The target was a type II toxin-antitoxin system RelE/ParE family toxin from Acidobacteriota.

Target sequence: MKKYKVILHPDAETDINSSFEWGSRAWGRENAKAWVRQIRQTIKNRLTSMPLGCPLAPENEELDIPVRQLIVGRYRILFIVEKGTVTILHLRGPYVPQLYSSEEAED

Starting minibinder: VPRRTLRARTAAPTPEDRDELERVLRRAAEVLGLDIVLEPGEERISAAELRALLNRVLAQGGTDLSTMAAAVGLINLISAAERLERAAQ

Predicted complex (target, then binder):
Amino acid sequence: MKKYKVILHPDAETDINSSFEWGSRAWGRENAKAWVRQIRQTIKNRLTSMPLGCPLAPENEELDIPVRQLIVGRYRILFIVEKGTVTILHLRGPYVPQLYSSEEAED
Amino acid sequence: VPRRTLRARTAAPTPEDRDELERVLRRAAEVLGLDIVLEPGEERISAAELRALLNRVLAQGGTDLSTMAAAVGLINLISAAERLERAAQ
């Protein structure tokens, strides 16, 4: 059975912490803690065994780097696989900054 | 001799957008060996400026994780900046 080491880049850790802070204000601290625990466990469970089964992320088209994505509910988890290691580069979730969607805004 | 400073405007619609922009810029500066000066204010960093930064990061040619994280962050920001600039025309 081949297992991959799963680590988070500091940027991905920051993404989780930012989501936790937002979730703490929106849902309360205990619910946000439970969410953090569950997302970390899901990442480990899904990416330890078959990370190469996940599709390449759209970002790969422009960057020519092998970034893959795992979609869990409304989260996009962006990672790379190198020599038995999975490194999570970013998490994108429901609390993605609105800066990047202003094209639809009239004002 | 490494370049000394990356100066970057950090205006953004929300504090969360500004935090994301600053993180990506700090990672890019780290990859390029630059000191960073973040300039708060009313003006946004342009898509062209972000693309030039992406090109510099990619020209490093590194396959290390920080380079890849910076590149992914930058392409996301470029897409957003391009949308904002089209909307403003």
């Amino acid at each position: 059975m081949k297992k991959y080491k799963v680590i988070l880049h500091p940027d991905a850790e920051t993404d989780i912490n930012s989501s936790f802070e937002w979730g703490s204000r929106a849902w309360g601290r205990e619910n946000a803690k439970a969410w953090v625990r569950q997302i970390r466990q899901t990442i480990k469970n899904r990416l330890t065994s078959m990370p190469l089964g996940c599709p390449l992320a759209p970002e790969n088209e422009e960057l020519d780097i092998p970034v893959r994505q795992l979609i869990v509910g409304r989260y996009r988890i962006l990672f790379i696989v190198e020599k038995g290691t999975v490194t999570i580069l970013h998490l994108r979730g429901p609390y993605v900054p609105q800066l990047y969607s202003s094209e639809e805004a009239e004002d | 001799v490494p370049r000394r400073t990356l100066r970057a405007r950090t205006a953004a619609p929300t504090p969360e957008d500004r935090d994301e922009l600053e993180r990506v810029l700090r990672r890019a500066a780290e990859v390029l060996g630059l000191d960073i000066v973040l300039e708060p204010g009313e003006e946004r960093i342009s898509a062209a400026e972000l693309r030039a930064l992406l090109n510099r990061v990619l020209a490093q040619g590194g396959t290390d994780l920080s380079t890849m994280a910076a590149a992914v962050g930058l392409i996301n920001l470029i897409s957003a900046a391009e949308r904002l600039e089209r909307a403003a025309q």

The structures and the effect of every change came from computational predictions, not from measurements.

The first step changed binder alanine 71 to lysine, and predicted binding was reduced. Ala71, on helix 3, had rested against the target's Leu63. The lysine variant could not be placed on the target with confidence, so there were no reliable new contacts to explain the loss. The starting design remained the baseline.

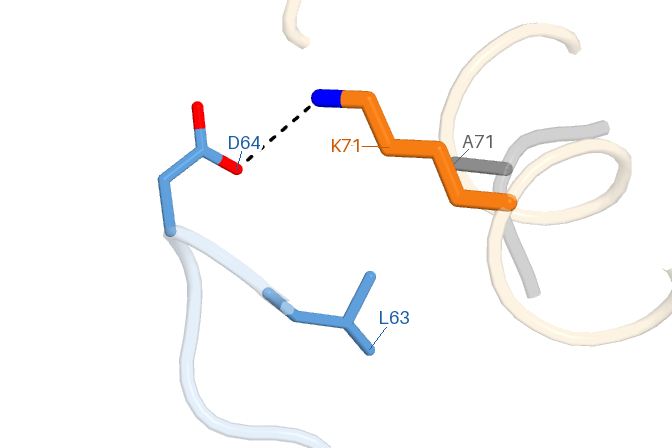
Alanine 71 to lysine, with the old side chain in gray, the new one in orange and target residues Leu63 and Asp64 in blue. In every panel, a dashed line is a polar contact in that particular model; only those that persist from model to model count as bonds in the text.

Changing serine 66 to asparagine, also on the binder's helix 3, gave a predicted gain. The serine had only grazed the target's His9, whereas the asparagine formed a hydrogen bond with it. An amide reaches farther than a hydroxyl, which may have helped in this pose. Asn66 became part of the baseline.

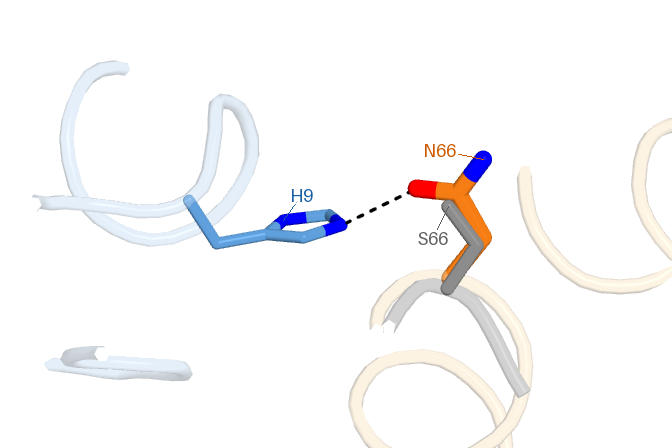
Serine 66 to asparagine, beside the target's His9.

Alanine 71 to lysine was then tried on the new baseline, and computed binding went up. Lys71 lay against target Leu63 as the alanine had, something lysine's long hydrocarbon stem allows. The binder also shifted: its Glu16 picked up packing with target Trp22 and a salt bridge to Arg25, and its Thr63 met target Ile65. In exchange, binder Leu54 and Met68 left target Leu63 and Ile80, respectively. Only Asn66 distinguished this variant from the first one, so the lysine's effect apparently depended on its surroundings. Lys71 was kept.

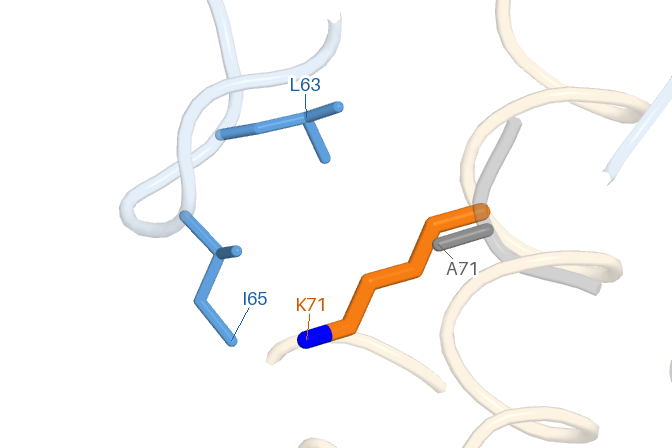
Alanine 71 to lysine, shown with target Leu63 and Ile65.

Next came asparagine 76 to aspartate on helix 3, a large predicted loss. Binder Asn76 had nestled against the target's Glu59 and Arg92 and hydrogen-bonded to both. An amide can donate to a carboxylate while accepting from an arginine. Aspartate gives up the donor and would put a negative charge beside Glu59, a plausible cause, although the variant's placement was too uncertain to confirm it. Asn76 stayed.

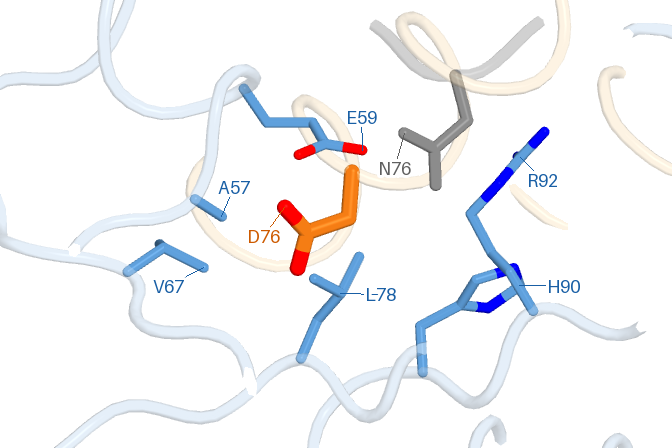
Asparagine 76 to aspartate, with the variant laid onto the earlier pose near target Glu59, His90 and Arg92.

On the binder's helix 1, changing arginine 27 to phenylalanine sent computed binding sharply down. Arg27 had formed a salt bridge with the target's Asp11. The phenylalanine found no lasting partner, and the binder moved. A neutral ring cannot replace a charge pair, so this acidic patch probably called for a positive side chain. The change was discarded.

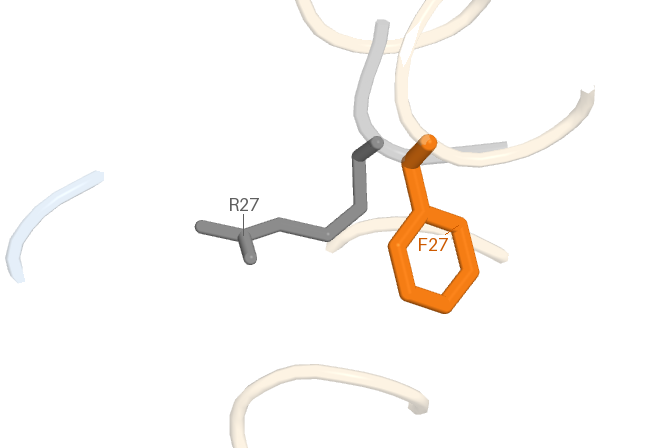
Arginine 27 to phenylalanine, with the old binder laid onto the new pose and no target residue near enough to draw.

With leucine 65 changed to aspartate, the binder was predicted to bind far more weakly. Leu65, on helix 3, had sat against Ile80 and Thr87 on the target's strands, and no trustworthy pose emerged for the variant. Pressing a carboxylate onto that patch would probably cost it its surrounding water, and the target's nearby Glu82 may have repelled it too. The baseline kept its leucine.

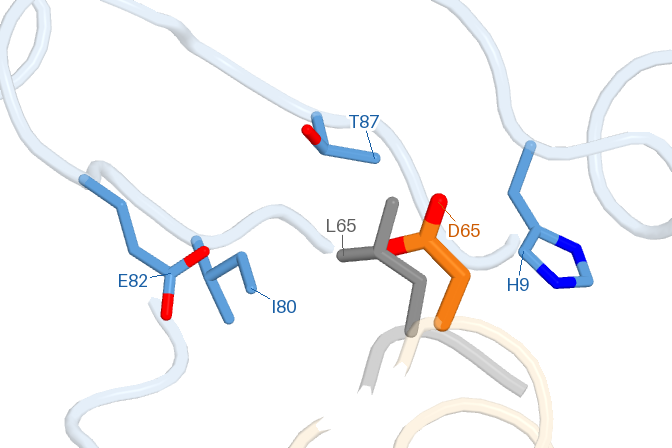
Leucine 65 to aspartate, overlaid on the earlier pose with target His9, Ile80, Glu82 and Thr87.

The following step, leucine 58 to lysine on helix 2, improved predicted binding. Both side chains made only glancing contact with the target's Glu62, so the contacts did not explain the gain. A positive charge near that acidic stretch may have offered some attraction at a distance. Lys58 was carried forward.

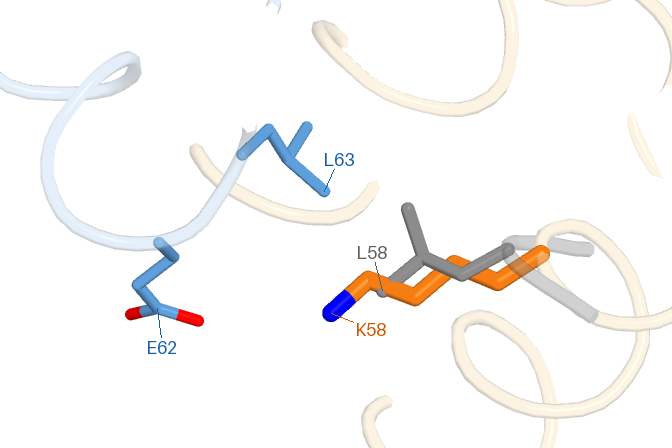
Leucine 58 to lysine, near target Glu62 and Leu63.

Changing isoleucine 75 to tryptophan on helix 3 left predicted binding essentially unchanged. Ile75 had touched the target's Glu59 and Leu63, and the larger ring reached Glu62 as well. The pose adjusted, bringing binder Leu54 back to target Leu63 and giving binder Ala69 a backbone hydrogen bond to target His90. However, the hydrogen bonds from binder Glu20 to His90 and from binder Asn76 to Glu59 disappeared. The extra bulk seemed to trade some contacts for others, and Ile75 was retained.

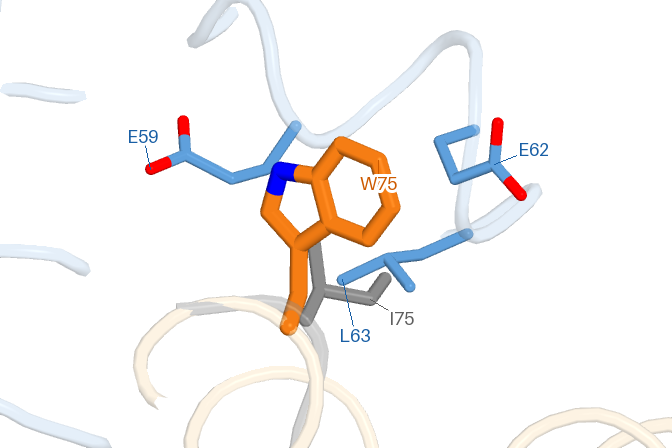
Isoleucine 75 to tryptophan, with target Glu59, Glu62 and Leu63.

Leucine 65 to proline produced a predicted gain. Both residues leaned on the target's Thr87, but the binder settled differently. Its Arg23 gained a hydrogen bond to the backbone of target Asp11, and its Arg83 moved away from the like-charged target Arg92. Against that, binder Glu20 and Arg23 approached like charges on target Asp15 and Arg92, respectively, while binder Glu16 lost target Trp22 and Glu20 lost its bond to target His90.

Those mixed contacts offered no single explanation. Proline is nonpolar, unlike the aspartate tried here, and is often well tolerated near the start of a helix, so it may have preserved the packing while stiffening the backbone. Pro65 entered the baseline.

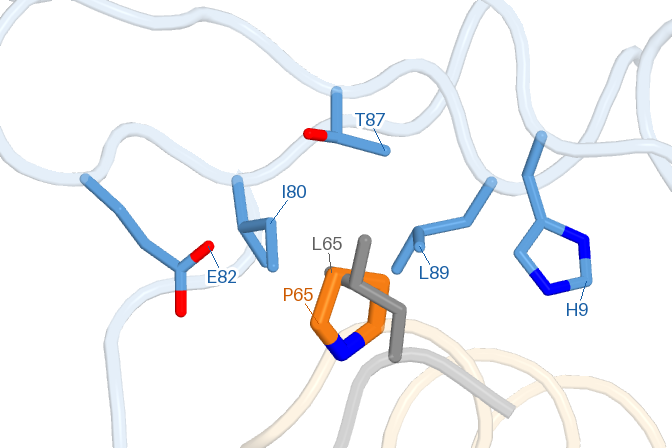
Leucine 65 to proline, among target residues including Ile80, Thr87 and Leu89.

Computed binding held about level when glutamate 20 was changed to glutamine on helix 1. Glu20 had formed a salt bridge with the target's Arg92 while sitting close to its negatively charged Asp15. The neutral Gln20 only brushed Arg92, and binder Arg23 lost its contacts with target Asp11. Removing an attraction and a repulsion together may have roughly cancelled out. The baseline stayed as it was.

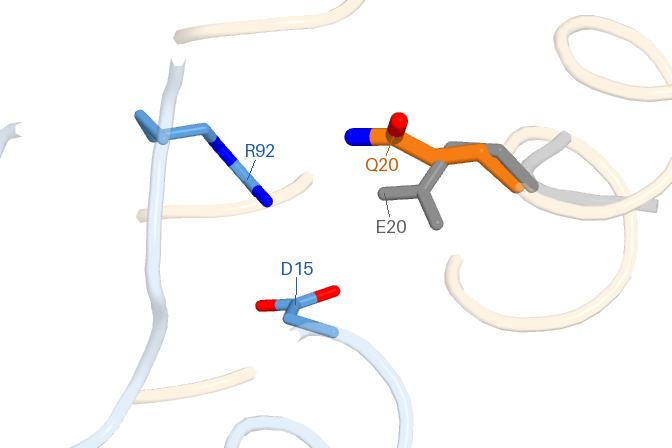
Glutamate 20 to glutamine, with target Asp15 and Arg92.

One step then combined glutamate 20 to glutamine, isoleucine 36 to valine, glycine 62 to arginine and leucine 77 to glutamate, and the result was predicted to bind more tightly. Gln20 lay against target Arg92, without the old salt bridge or the repulsion from target Asp15. In a binder loop, Arg62 just reached target Asp64, where the glycine had made no steady contact. Position 36, on a strand, and position 77, on helix 3, had no lasting target partner before or after.

Elsewhere, binder Glu16 regained target Trp22, and binder Arg23 again let go of target Asp11. Since Gln20 alone had been neutral, the gain presumably needed at least one of the other changes, but none could be credited individually. All four were carried forward.

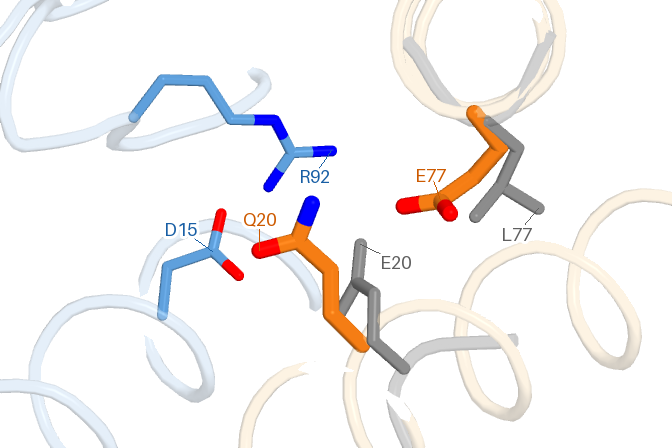
Glutamate 20 to glutamine and leucine 77 to glutamate, with target Asp15 and Arg92.

Lysine 58 to arginine made no appreciable difference to predicted binding. By now, binder Lys58 engaged the target's Glu62 through packing, a salt bridge and a hydrogen bond to its backbone. Arginine kept only the backbone bond, suggesting that a positive charge in the area mattered more than the exact pairing. Lys58 remained.

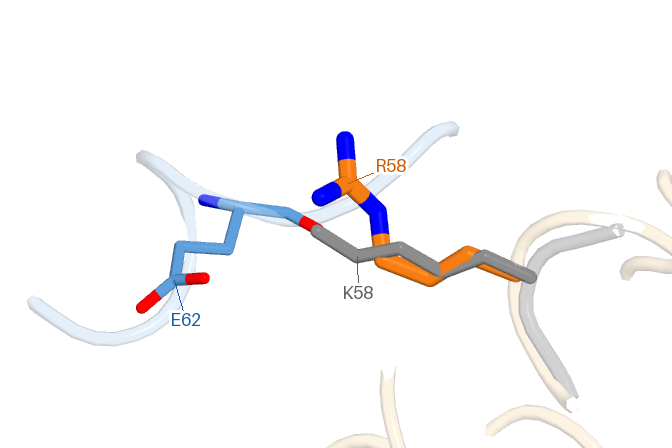
Lysine 58 to arginine, next to target Glu62.

Back on helix 1, arginine 27 to lysine also left computed binding about where it was. Lys27 preserved the salt bridge to target Asp11 but not arginine's packing against target His9. Binder Arg23 lost its salt bridge to target Asp15, while binder Pro65 reached target Ile80. Set beside the phenylalanine result, this pointed to charge as the main requirement at position 27. The baseline kept Arg27.

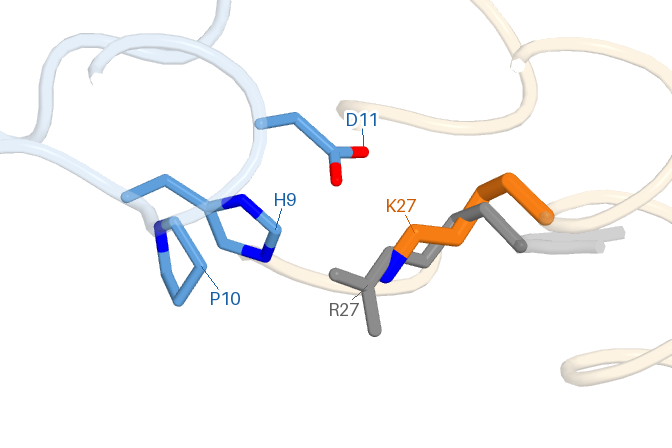
Arginine 27 to lysine, with target His9, Pro10 and Asp11.

Changing asparagine 66 to threonine brought neither a predicted gain nor a loss. The threonine hydrogen-bonded to target His9 as the asparagine had, so a hydroxyl apparently served as well as an amide. Binder Pro65 gained contact with target Ile80, and binder Ile75 lost contact with target Glu62. The change was not adopted.

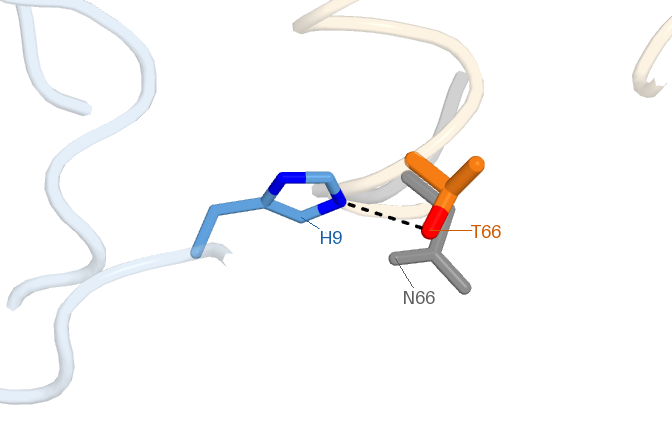
Asparagine 66 to threonine, beside target His9.

Reverting proline 65 to leucine reduced predicted binding. The leucine still met target Thr87, and binder Glu77 gained a salt bridge to target Arg92. But binder Met68 and Ala69 both came off target Leu89, and binder Glu16 lost its salt bridge to target Arg25. This supported the idea that proline helped by seating the rest of the binder, and Pro65 stayed.

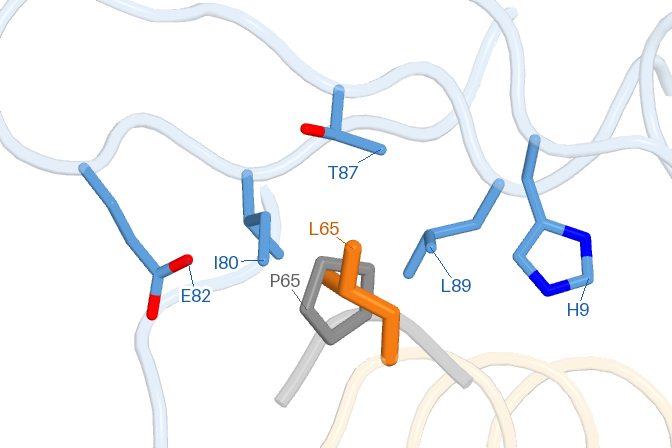
Proline 65 to leucine, among target residues including Ile80, Thr87 and Leu89.

After a reversion of asparagine 66 to serine, predicted binding was about the same. In this background the serine also hydrogen-bonded to target His9, although binder Ala69 no longer rested on that histidine. Asparagine's earlier advantage therefore seemed to belong to a pose in which serine fell short of the bond. Asn66 was left in place.

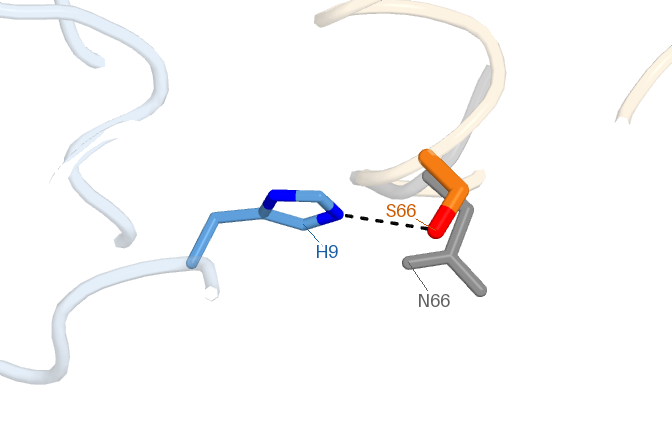
Asparagine 66 to serine, beside target His9.

The best design overall was the baseline from the combined step, which differed from the start by Gln20, Val36, Lys58, Arg62, Pro65, Asn66, Lys71 and Glu77. It showed a large predicted gain over the starting minibinder, and its interface was modelled with confidence.

Final sequence: VPRRTLRARTAAPTPEDRDQLERVLRRAAEVLGLDVVLEPGEERISAAELRALLNRVKAQGRTDPNTMAAKVGLINEISAAERLERAAQ

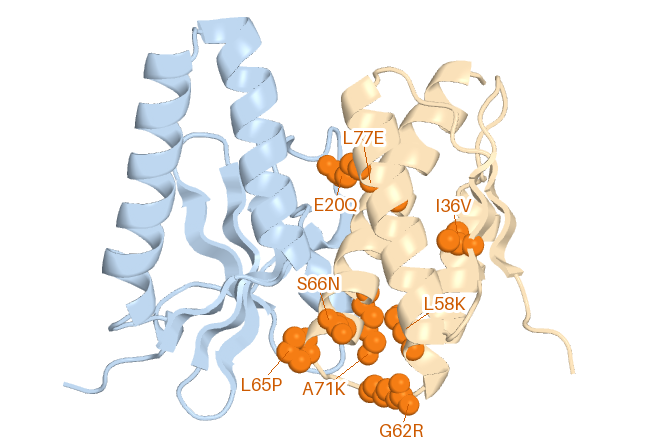
The whole final complex, with the target in pale blue, the binder in pale orange and the side chains that differ from the start as orange spheres.

For this target, the predictions favored a binder whose helix 3 supplied a nonpolar core. Pro65, Met68, Ala69, Val72 and Ile75 together covered the target's Leu63, Ile65, Val67, Thr87, Leu89 and His90. Proline was preferred to leucine at position 65, while tryptophan at 75 added nothing. Beside that core, the models favored a neutral amide at 76 to bridge target Glu59 and Arg92, and accepted asparagine, threonine or serine at 66 as long as it bonded to target His9.

Around the edges, they favored positive side chains facing the target's acids: arginine or lysine at binder position 27 for Asp11 and at 58 for Glu62. Lys71, which ended up against target Leu63 and paired with Asp64, helped in only one of the two backgrounds tried. Binder Glu16, Arg23 and Arg51 added salt bridges but were never varied. The changes to avoid, judging by the largest predicted losses, were aspartate at 65 or 76 and an uncharged aromatic ring in place of the positive charge at 27.